Interviewer: A tyrosine set among methionines marks this site on an SCP2 domain-containing protein from Cytophagales, with charged strands alongside.

The target is: MSLEETTQKVASLAEKKGGSIGKKIKFRFDEGVISLDDSSNPTKVTNEDDYADCTVKVSLENFNKLMNGEMNAMGAYMMGKIKIEGDMSVAMKLSNLF

The starting antibody Fv is: VH: QVQLQESGPGLVKPSETLSLTCTVSGFTDDFFELHWVRQAPGKGLEWLGVIYNREYPHYNTPFTSRLTISVDTSKNQFSLKLSSVTAADTAVYYCARTEMGAFAHWGQGTLVTVSS VL: EIVLTQSPDFQSVTPKEKVTITCRASQSVDIFLHWYQQKPDQSPKLLIKHASTLESGIPSRFSGSGSGTDFTLTINSLEAEDAATYYCQQSFTRTSTFGQGTKLEIK

Predicted starting complex, target first:
């Protein structure tokens, strides 16, 4: 899946589950970023590289596996397939979105 | 293999600015965080702050008005500046790098004494 | 700020005995709690990461357990070289914090 397709999927999830994180979270890929601002209503999803309370660094392929339930998030983190910078407590709320 | 080394003046006068550099070798990853931690003589470890390669730094609350952490990627060097120092800032200063939140890599530490 | 409280502050121990050090967090840190050993005039050394994972090169006599708010570091058969100060540290929140330390001495 491309960054554009992945962004559309994240935006769809955010419409359904907005407010479940309550903070700014950013996904950083080699292809670019997806910024999810859940600190206000409505939830805003962009490709702008803005400030975030938590940045999740992962390959686009692995991110899509996480969203599809094909990869366990904690296992991926412990294997180094995802890296977290900033507030880990915010990252733990990702399961509320997926 | 990541190696870290602190450098800077060992003696700083009160009210002046403490300035330290951390030199990092083996730095090959754009996903990087570098922390500063200090330890006053005979006391425990105190976390000061963190800087990321591409994200904003974050400082421990008591230091937000006095502390600046910065990076010079061209030299693989990280800087700590602590302004308006007092004797309470006398400590061994460490730079450290995390692996998944754990401080797996520490510099040797450098003692900074704040004295007239 | 998450406060980490270690117990005991100080313990005098006999070689070959089992030693237990605790760390209690003021609020949950999940498994994001790590343990360090520090000897005089040395940098801290990572022992246990994520509550229970032994760092590479650390002797198997060290182990960690717990999650949430209550954590334990165990030294199963104390060696003389284990005399040191031990710290817990949490990385669950953006502002990391350390416990106050537990000093172990050999009797």
């Amino acid at each position: 899946m491309s960054l554009e397709e992945t962004t559309q999927k994240v935006a769809s999830l955010a419409e359904k589950k907005g407010g479940s994180i309550g903070k700014k979270i950013k996904f950083r890929f080699d292809e670019g970023v997806i910024s999810l601002d859940d600190s206000s209503n409505p939830t805003k999803v962009t490709n702008e590289d803005d400030y975030a309370d938590c940045t999740v660094k992962v390959s686009l392929e692995n991110f899509n596996k996480l969203m599809n339930g094909e990869m366990n998030a904690m296992g991926a983190y412990m294997m180094g397939k995802i890296k977290i910078e900033g507030d880990m407590s915010v990252a733990m709320k990702l399961s509320n979105l997926f | 293999q990541v190696q870290l080394q602190e450098s800077g003046p060992g003696l700083v006068k009160p009210s002046e600015t403490l300035s330290l550099t951390c030199t990092v070798s083996g730095f090959t990853d754009d996903f990087f965080e570098l922390h500063w931690v200090r330890q006053a003589p005979g006391k425990g470890l105190e976390w000061l702050g963190v800087i990321y390669n591409r994200e904003y730094p974050h400082y421990n609350t008591p230091f937000t008005s006095r502390l600046t952490i910065s990076v010079d990627t061209s030299k693989n060097q990280f800087s700590l500046k602590l302004s308006s120092v007092t004797a309470a800032d006398t400590a061994v200063y460490y730079c450290a790098r995390t692996e998944m939140g754990a401080f797996a890599h520490w510099g040797q530490g450098t003692l900074v004494t704040v004295s007239s | 700020e998450i406060v980490l409280t270690q117990s005991p502050d100080f313990q005098s121990v006999t070689p070959k005995e089992k030693v237990t050090i605790t760390c209690r967090a003021s609020q949950s840190v999940d498994i994001f709690l790590h343990w360090y050993q520090q000897k005089p005039d040395q940098s801290p050394k990572l022992l246990i990461k994520h509550a229970s994972t032994l760092e590479s090169g650390i002797p198997s006599r060290f182990s960690g357990s717990g999650s949430g708010t209550d954590f334990t570091l165990t030294i199963n058969s104390l060696e003389a070289e284990d005399a040191a100060t031990y710290y817990c540290q949490q990385s669950f929140t953006r502002t990391s914090t350390f416990g106050q330390g537990t000093k172990l001495e050999i009797k």

Designer: All structures and binding outcomes here are computed, not measured. H: and L: mark the antibody's heavy and light chains, each numbered sequentially. Target residues, like that tyrosine, Tyr77, have no prefix.

Interviewer: L:Phe92, in CDR-L3, rests against Met88 and Ser89 and makes backbone hydrogen bonds with both. Would ordering L:Phe92Tyr give me a better binder?

Designer: No, a worse one is predicted. The antibody docks differently, with the tyrosine against Met79 and its backbone bonded to Asn72. The added hydroxyl may suit the original, largely nonpolar spot poorly.

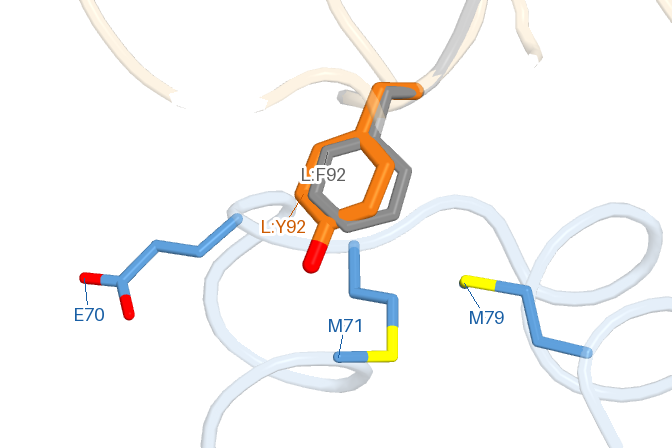
L:Phe92Tyr near Glu70, Met71 and Met79, with the parent overlaid on the new pose, the old side chain gray, the new orange and target residues blue. These views use one predicted model apiece and draw its polar contacts as dashes; some don't hold up in repeat predictions, and the text doesn't count them.

Interviewer: In the same loop, L:Arg94 hydrogen-bonds to Tyr51 and lies against Gly86 and Asp87. Does L:Arg94Lys improve or worsen binding?

Designer: It worsens predicted binding greatly, and no reliable docking emerges. Lysine keeps the charge, so the shape and hydrogen bonding of arginine's flat tip probably matter more.

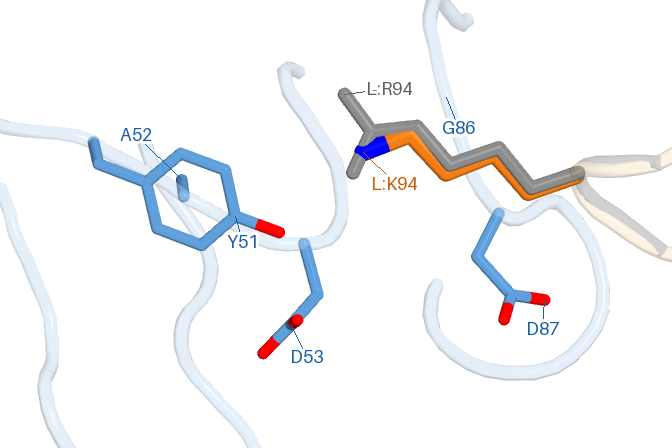
L:Arg94Lys overlaid on the parent's pose, near Tyr51, Gly86 and Asp87.

Interviewer: L:Phe32, in CDR-L1, nestles against Tyr77, Met88 and Met92. Does L:Phe32Tyr sacrifice binding strength?

Designer: Yes, a large loss is predicted, with no convincing placement of the antibody. This oily helical patch may bury the hydroxyl without offering it a partner.

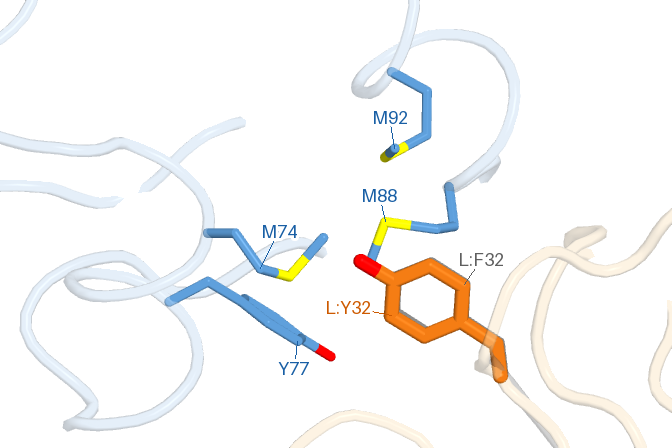
L:Phe32Tyr overlaid on the parent's pose, near Met74, Tyr77, Met88 and Met92.

Interviewer: H:Asn53, in CDR-H2, has no consistent contact with the target. Is H:Asn53Asp tolerated without loss of affinity?

Designer: Yes, and predicted affinity even improves, so the swap enters the parent sequence. The aspartate only grazes Glu85, which doesn't explain the gain.

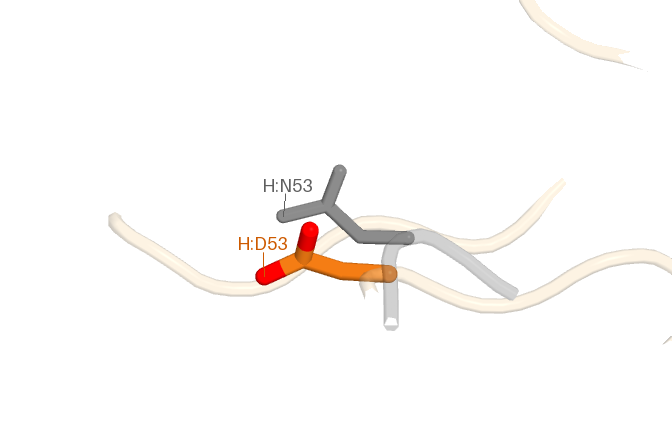
H:Asn53Asp, with no target residue close enough to draw.

Interviewer: In this new parent, L:Phe92 keeps its contacts and also touches Met92. Is the L:Phe92Tyr variant going to bind worse here?

Designer: Yes, worse again in the prediction. The same shift toward Asn72 and Met79 appears, suggesting that the heavy-chain swap does nothing to accommodate the hydroxyl.

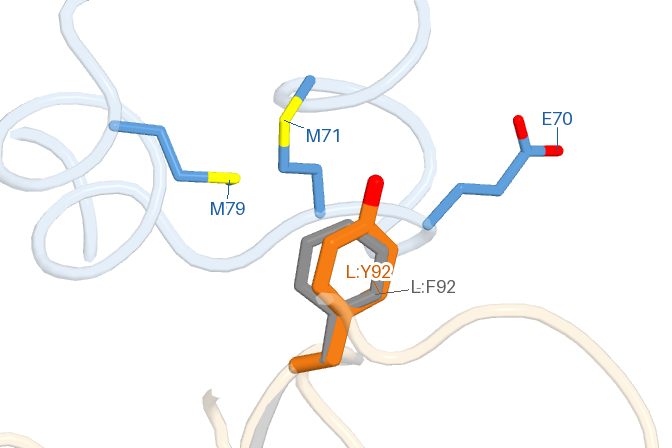
L:Phe92Tyr near Glu70, Met71 and Met79, with the parent overlaid on the new pose.

Interviewer: H:Asp53 just brushes Glu85. Would H:Asp53Leu give me a better binder than I have now?

Designer: Yes, a better one is expected, and leucine joins the parent sequence. It makes no lasting contact itself, but H:Phe31 now reaches Ile84. The benefit may be indirect, through the way the loops settle.

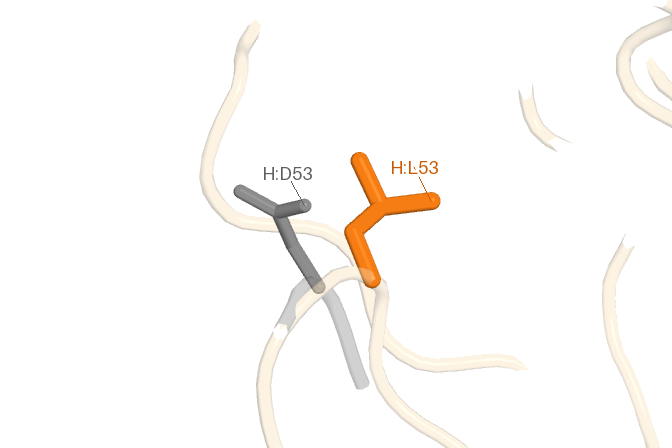
H:Asp53Leu, with no target residue close enough to draw.

Interviewer: Next door, H:Tyr52 leans on Glu85 and hydrogen-bonds to the Gly86 backbone. Can you tell me whether H:Tyr52Asn improves or worsens binding?

Designer: Neither; the prediction looks neutral, and the parent sequence stays. Asparagine hydrogen-bonds to Glu85, H:Glu33 meets that residue too, and H:Phe31 reaches Thr55. However, H:Glu55 loses its salt bridges to Lys26 and Arg28, along with an unfavorable approach to Asp49. The gains and losses plausibly cancel.

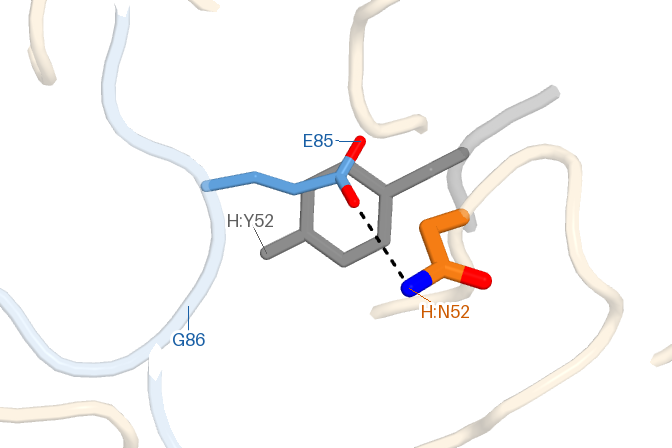
H:Tyr52Asn beside Glu85 and Gly86.

Interviewer: H:Gly101, in CDR-H3, only skims Tyr77. Does H:Gly101Met sacrifice binding strength?

Designer: Yes, predicted strength falls sharply, and no trustworthy complex forms. With this parent's other contacts in place, the loop may be unable to fit a long side chain.

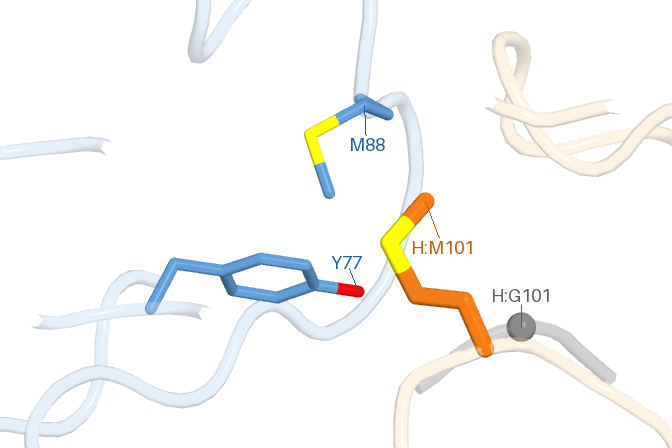
H:Gly101Met overlaid on the parent's pose, near Tyr77 and Met88.

Interviewer: L:Arg94 now hydrogen-bonds to Tyr51 and the backbones of the target's Ala52 and Asp53. Is L:Arg94Asn tolerated without loss of affinity?

Designer: No, computed affinity drops. Asparagine still touches Gly86 and Asp87 but seems too short for those bonds. H:His58 gains contact with Tyr51, while H:Phe31 leaves Lys57 and H:Glu55 loses its hydrogen bond to Thr55.

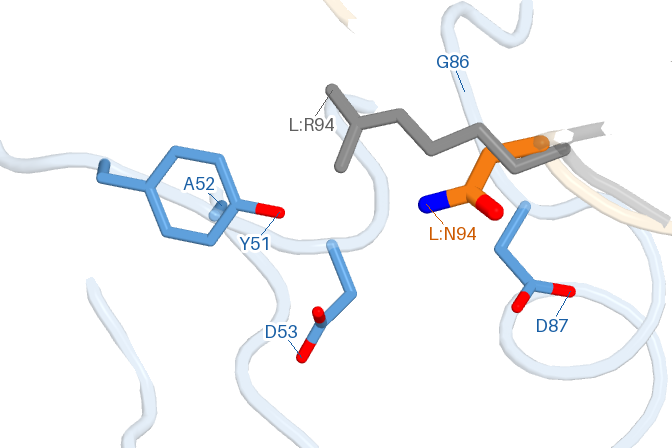
L:Arg94Asn with the target's Tyr51, Ala52, Asp53, Gly86 and Asp87.

Interviewer: H:Asp30, in CDR-H1, makes glancing contact with Lys57. Is the H:Asp30Glu variant going to bind worse?

Designer: No, about equally by prediction, so aspartate stays. Glutamate keeps the charge and the marginal contact, and its extra length apparently adds nothing.

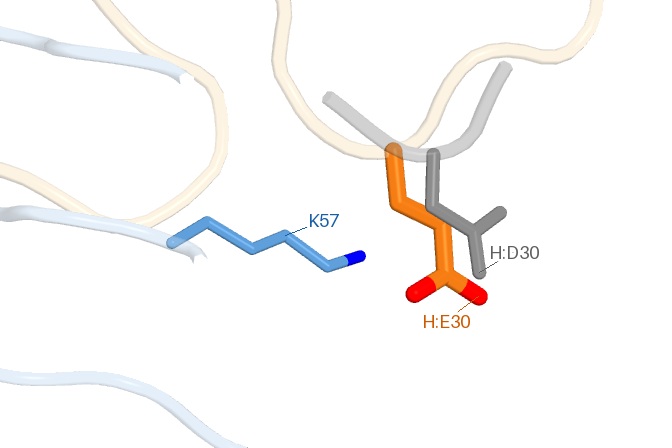
H:Asp30Glu beside Lys57.

Interviewer: Back to H:Tyr52, lying on Glu85 and bonded to the Gly86 backbone. Would ordering H:Tyr52Phe get me a better binder?

Designer: No, a far worse one is predicted. The ring touches Glu85 and Gly86, but the hydrogen bond is gone. Since asparagine is tolerated, a polar group seems more valuable here than a ring.

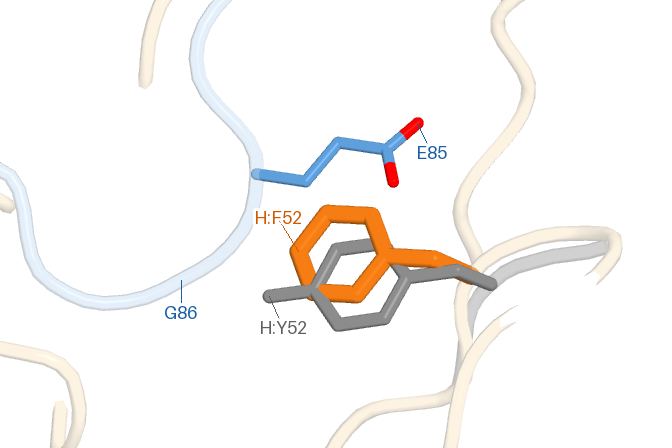
H:Tyr52Phe beside Glu85 and Gly86.

Interviewer: H:Glu55, in CDR-H2, forms salt bridges with Lys26 and Arg28 and a hydrogen bond with Thr55, though it sits near the acidic Asp49 and Glu85. Does H:Glu55Trp improve or worsen binding?

Designer: It worsens modelled binding severely, leaving no dependable pose. The H:Tyr52Asn variant loses those salt bridges at no net cost, so a bulky ring among charged residues is the likelier problem.

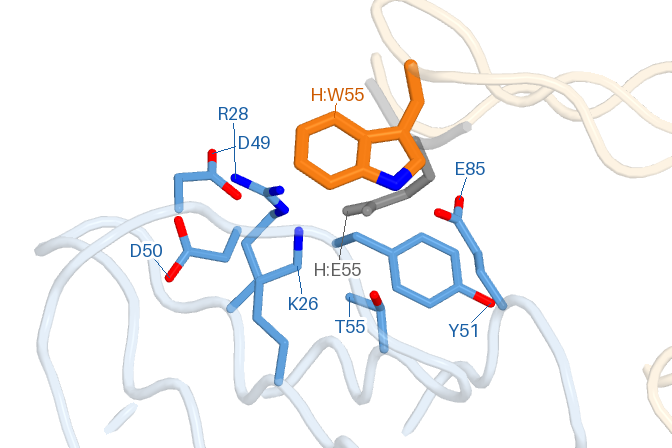
H:Glu55Trp overlaid on the parent's pose, near Lys26, Arg28, Asp49, Thr55 and Glu85.

Interviewer: H:Phe31, in CDR-H1, covers Lys57, Lys83, Ile84 and Glu85. H:Gly101 grazes Tyr77, L:Ser91 grazes Met88, and L:Phe92 holds Met88, Ser89 and Met92. Does combining H:Phe31Ile, H:Gly101Ala, L:Ser91Asp and L:Phe92Tyr sacrifice strength?

Designer: Yes, the predicted loss is large, and the antibody finds no clear position. L:Phe92Tyr is unfavorable alone in earlier parents and may contribute, but this variant can't apportion the blame.

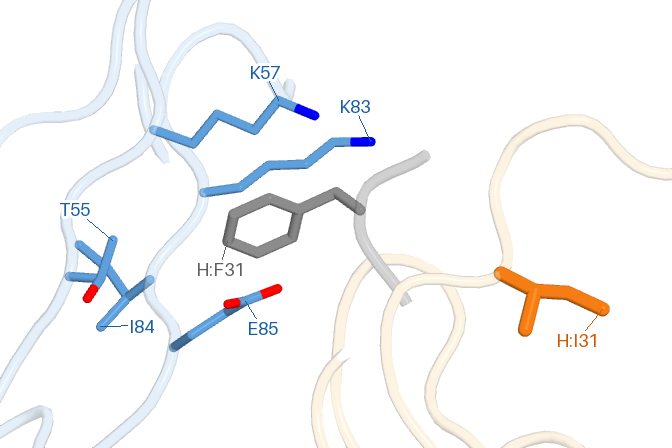
H:Phe31Ile in the combined variant, overlaid on the parent's pose near Thr55, Lys57, Lys83, Ile84 and Glu85.

Interviewer: L:Phe92 touches Ser89 and Met92, but its hydrogen bonds use only backbone. Is L:Phe92Ser tolerated?

Designer: No, much of the computed affinity is lost, with no credible docking. Taken with the tyrosine results, this suggests that a large, wholly nonpolar side chain keeps those backbone bonds aligned.

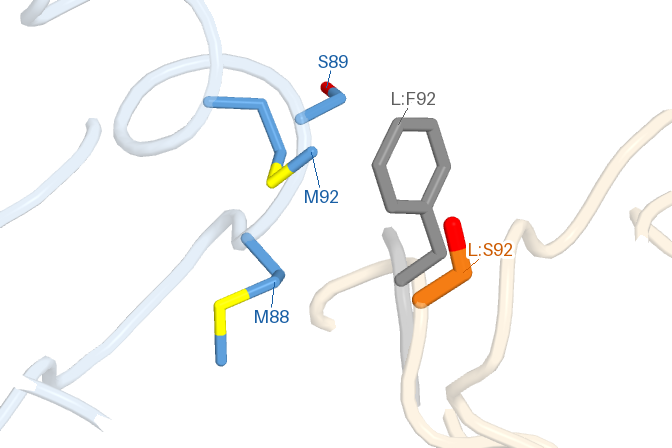
L:Phe92Ser with Met88, Ser89 and Met92.

Interviewer: H:Phe31 spans Lys57 and the strand from Lys83 to Glu85. Is H:Phe31Ile alone going to bind worse?

Designer: Yes, it is expected to. Isoleucine keeps no stable contact, probably because a short, branched chain can't spread across the strands as a flat ring does.

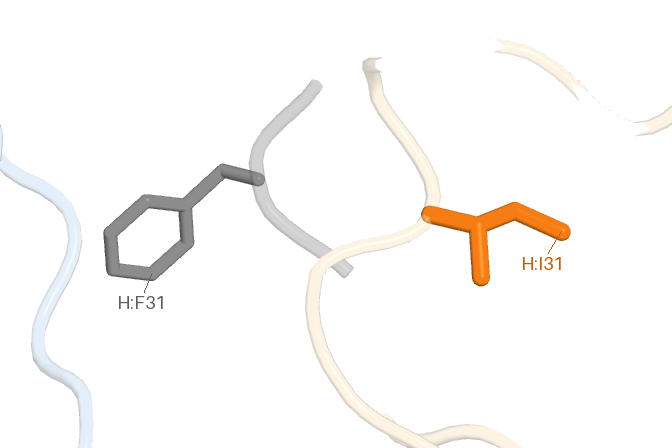
H:Phe31Ile, with the parent overlaid on the new pose and no target residue close enough to draw.

Interviewer: H:Tyr52 bonds to Gly86, H:Glu55 pairs with Lys26 and Arg28, H:Gly101 skims Tyr77, and L:Arg94 grips the Tyr51 loop. Would H:Tyr52Asn, H:Glu55Gly, H:Gly101Met and L:Arg94Asn together give me a better binder?

Designer: Yes, a better one is predicted, and it becomes the parent sequence. H:Met101 settles against Ile84 and Met88. H:Asn52 only brushes Glu85, H:Gly55 has no regular contact, and L:Asn94 rests on Asp87. Elsewhere, H:Phe31 adds Thr55, H:Phe32 gains a backbone hydrogen bond to Glu85, and H:Glu33 lies against Glu85 too.

Individually, H:Tyr52Asn is predicted to be neutral, L:Arg94Asn worse and H:Gly101Met far worse, while H:Glu55Gly never appears alone. No single swap can take the credit. Perhaps three smaller side chains let the antibody sit so that the methionine fits.

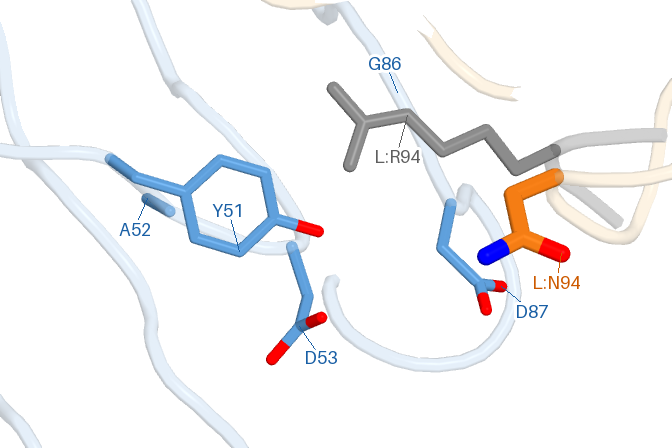
L:Arg94Asn in the combined variant, with the target's Tyr51, Ala52, Asp53, Gly86 and Asp87.

Interviewer: Which design comes out best overall?

Designer: That one, which is predicted to bind far better than the start. It carries H:Tyr52Asn, H:Asn53Leu, H:Glu55Gly, H:Gly101Met and L:Arg94Asn.

Its sequence is: VH: QVQLQESGPGLVKPSETLSLTCTVSGFTDDFFELHWVRQAPGKGLEWLGVINLRGYPHYNTPFTSRLTISVDTSKNQFSLKLSSVTAADTAVYYCARTEMMAFAHWGQGTLVTVSS VL: EIVLTQSPDFQSVTPKEKVTITCRASQSVDIFLHWYQQKPDQSPKLLIKHASTLESGIPSRFSGSGSGTDFTLTINSLEAEDAATYYCQQSFTNTSTFGQGTKLEIK

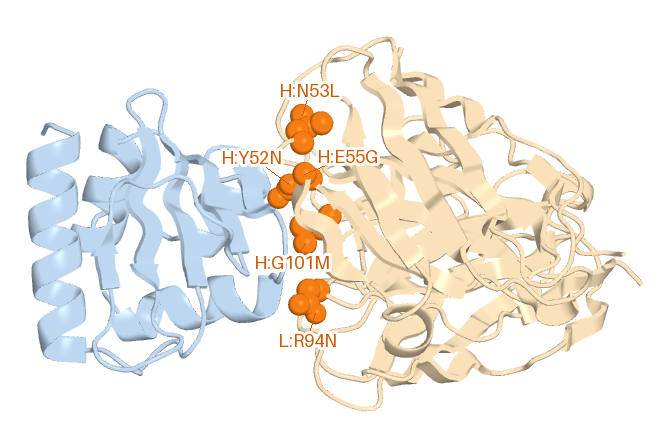
The final complex, with the target pale blue, the binder pale orange and side chains that differ from the start as orange spheres.

Interviewer: So what does this target want from a binder?

Designer: The predictions favor nonpolar side chains against Tyr77 and the surrounding methionines, supplied by L:Phe32, L:Phe92 and H:Met100, with L:His50 hydrogen-bonding to Tyr77. Across the strands they favor the flat ring of H:Phe31, beside H:Asp29 and H:Asp30, which pair with Lys83 and Lys57. Hydrogen bonds involving backbone anchor Tyr77, Glu85, Gly86, Met88 and Ser89.

Other preferences depend on context. H:Leu53 is favored without steadily touching the target. H:Met101 is favored only in company with the smaller H:Asn52, H:Gly55 and L:Asn94, and outside that combination L:Arg94 beats both replacements.

The predictions argue against adding a hydroxyl to L:Phe32 or L:Phe92, shrinking H:Phe31 or L:Phe92, stripping the polar group from H:Tyr52, or putting a bulky ring in place of H:Glu55.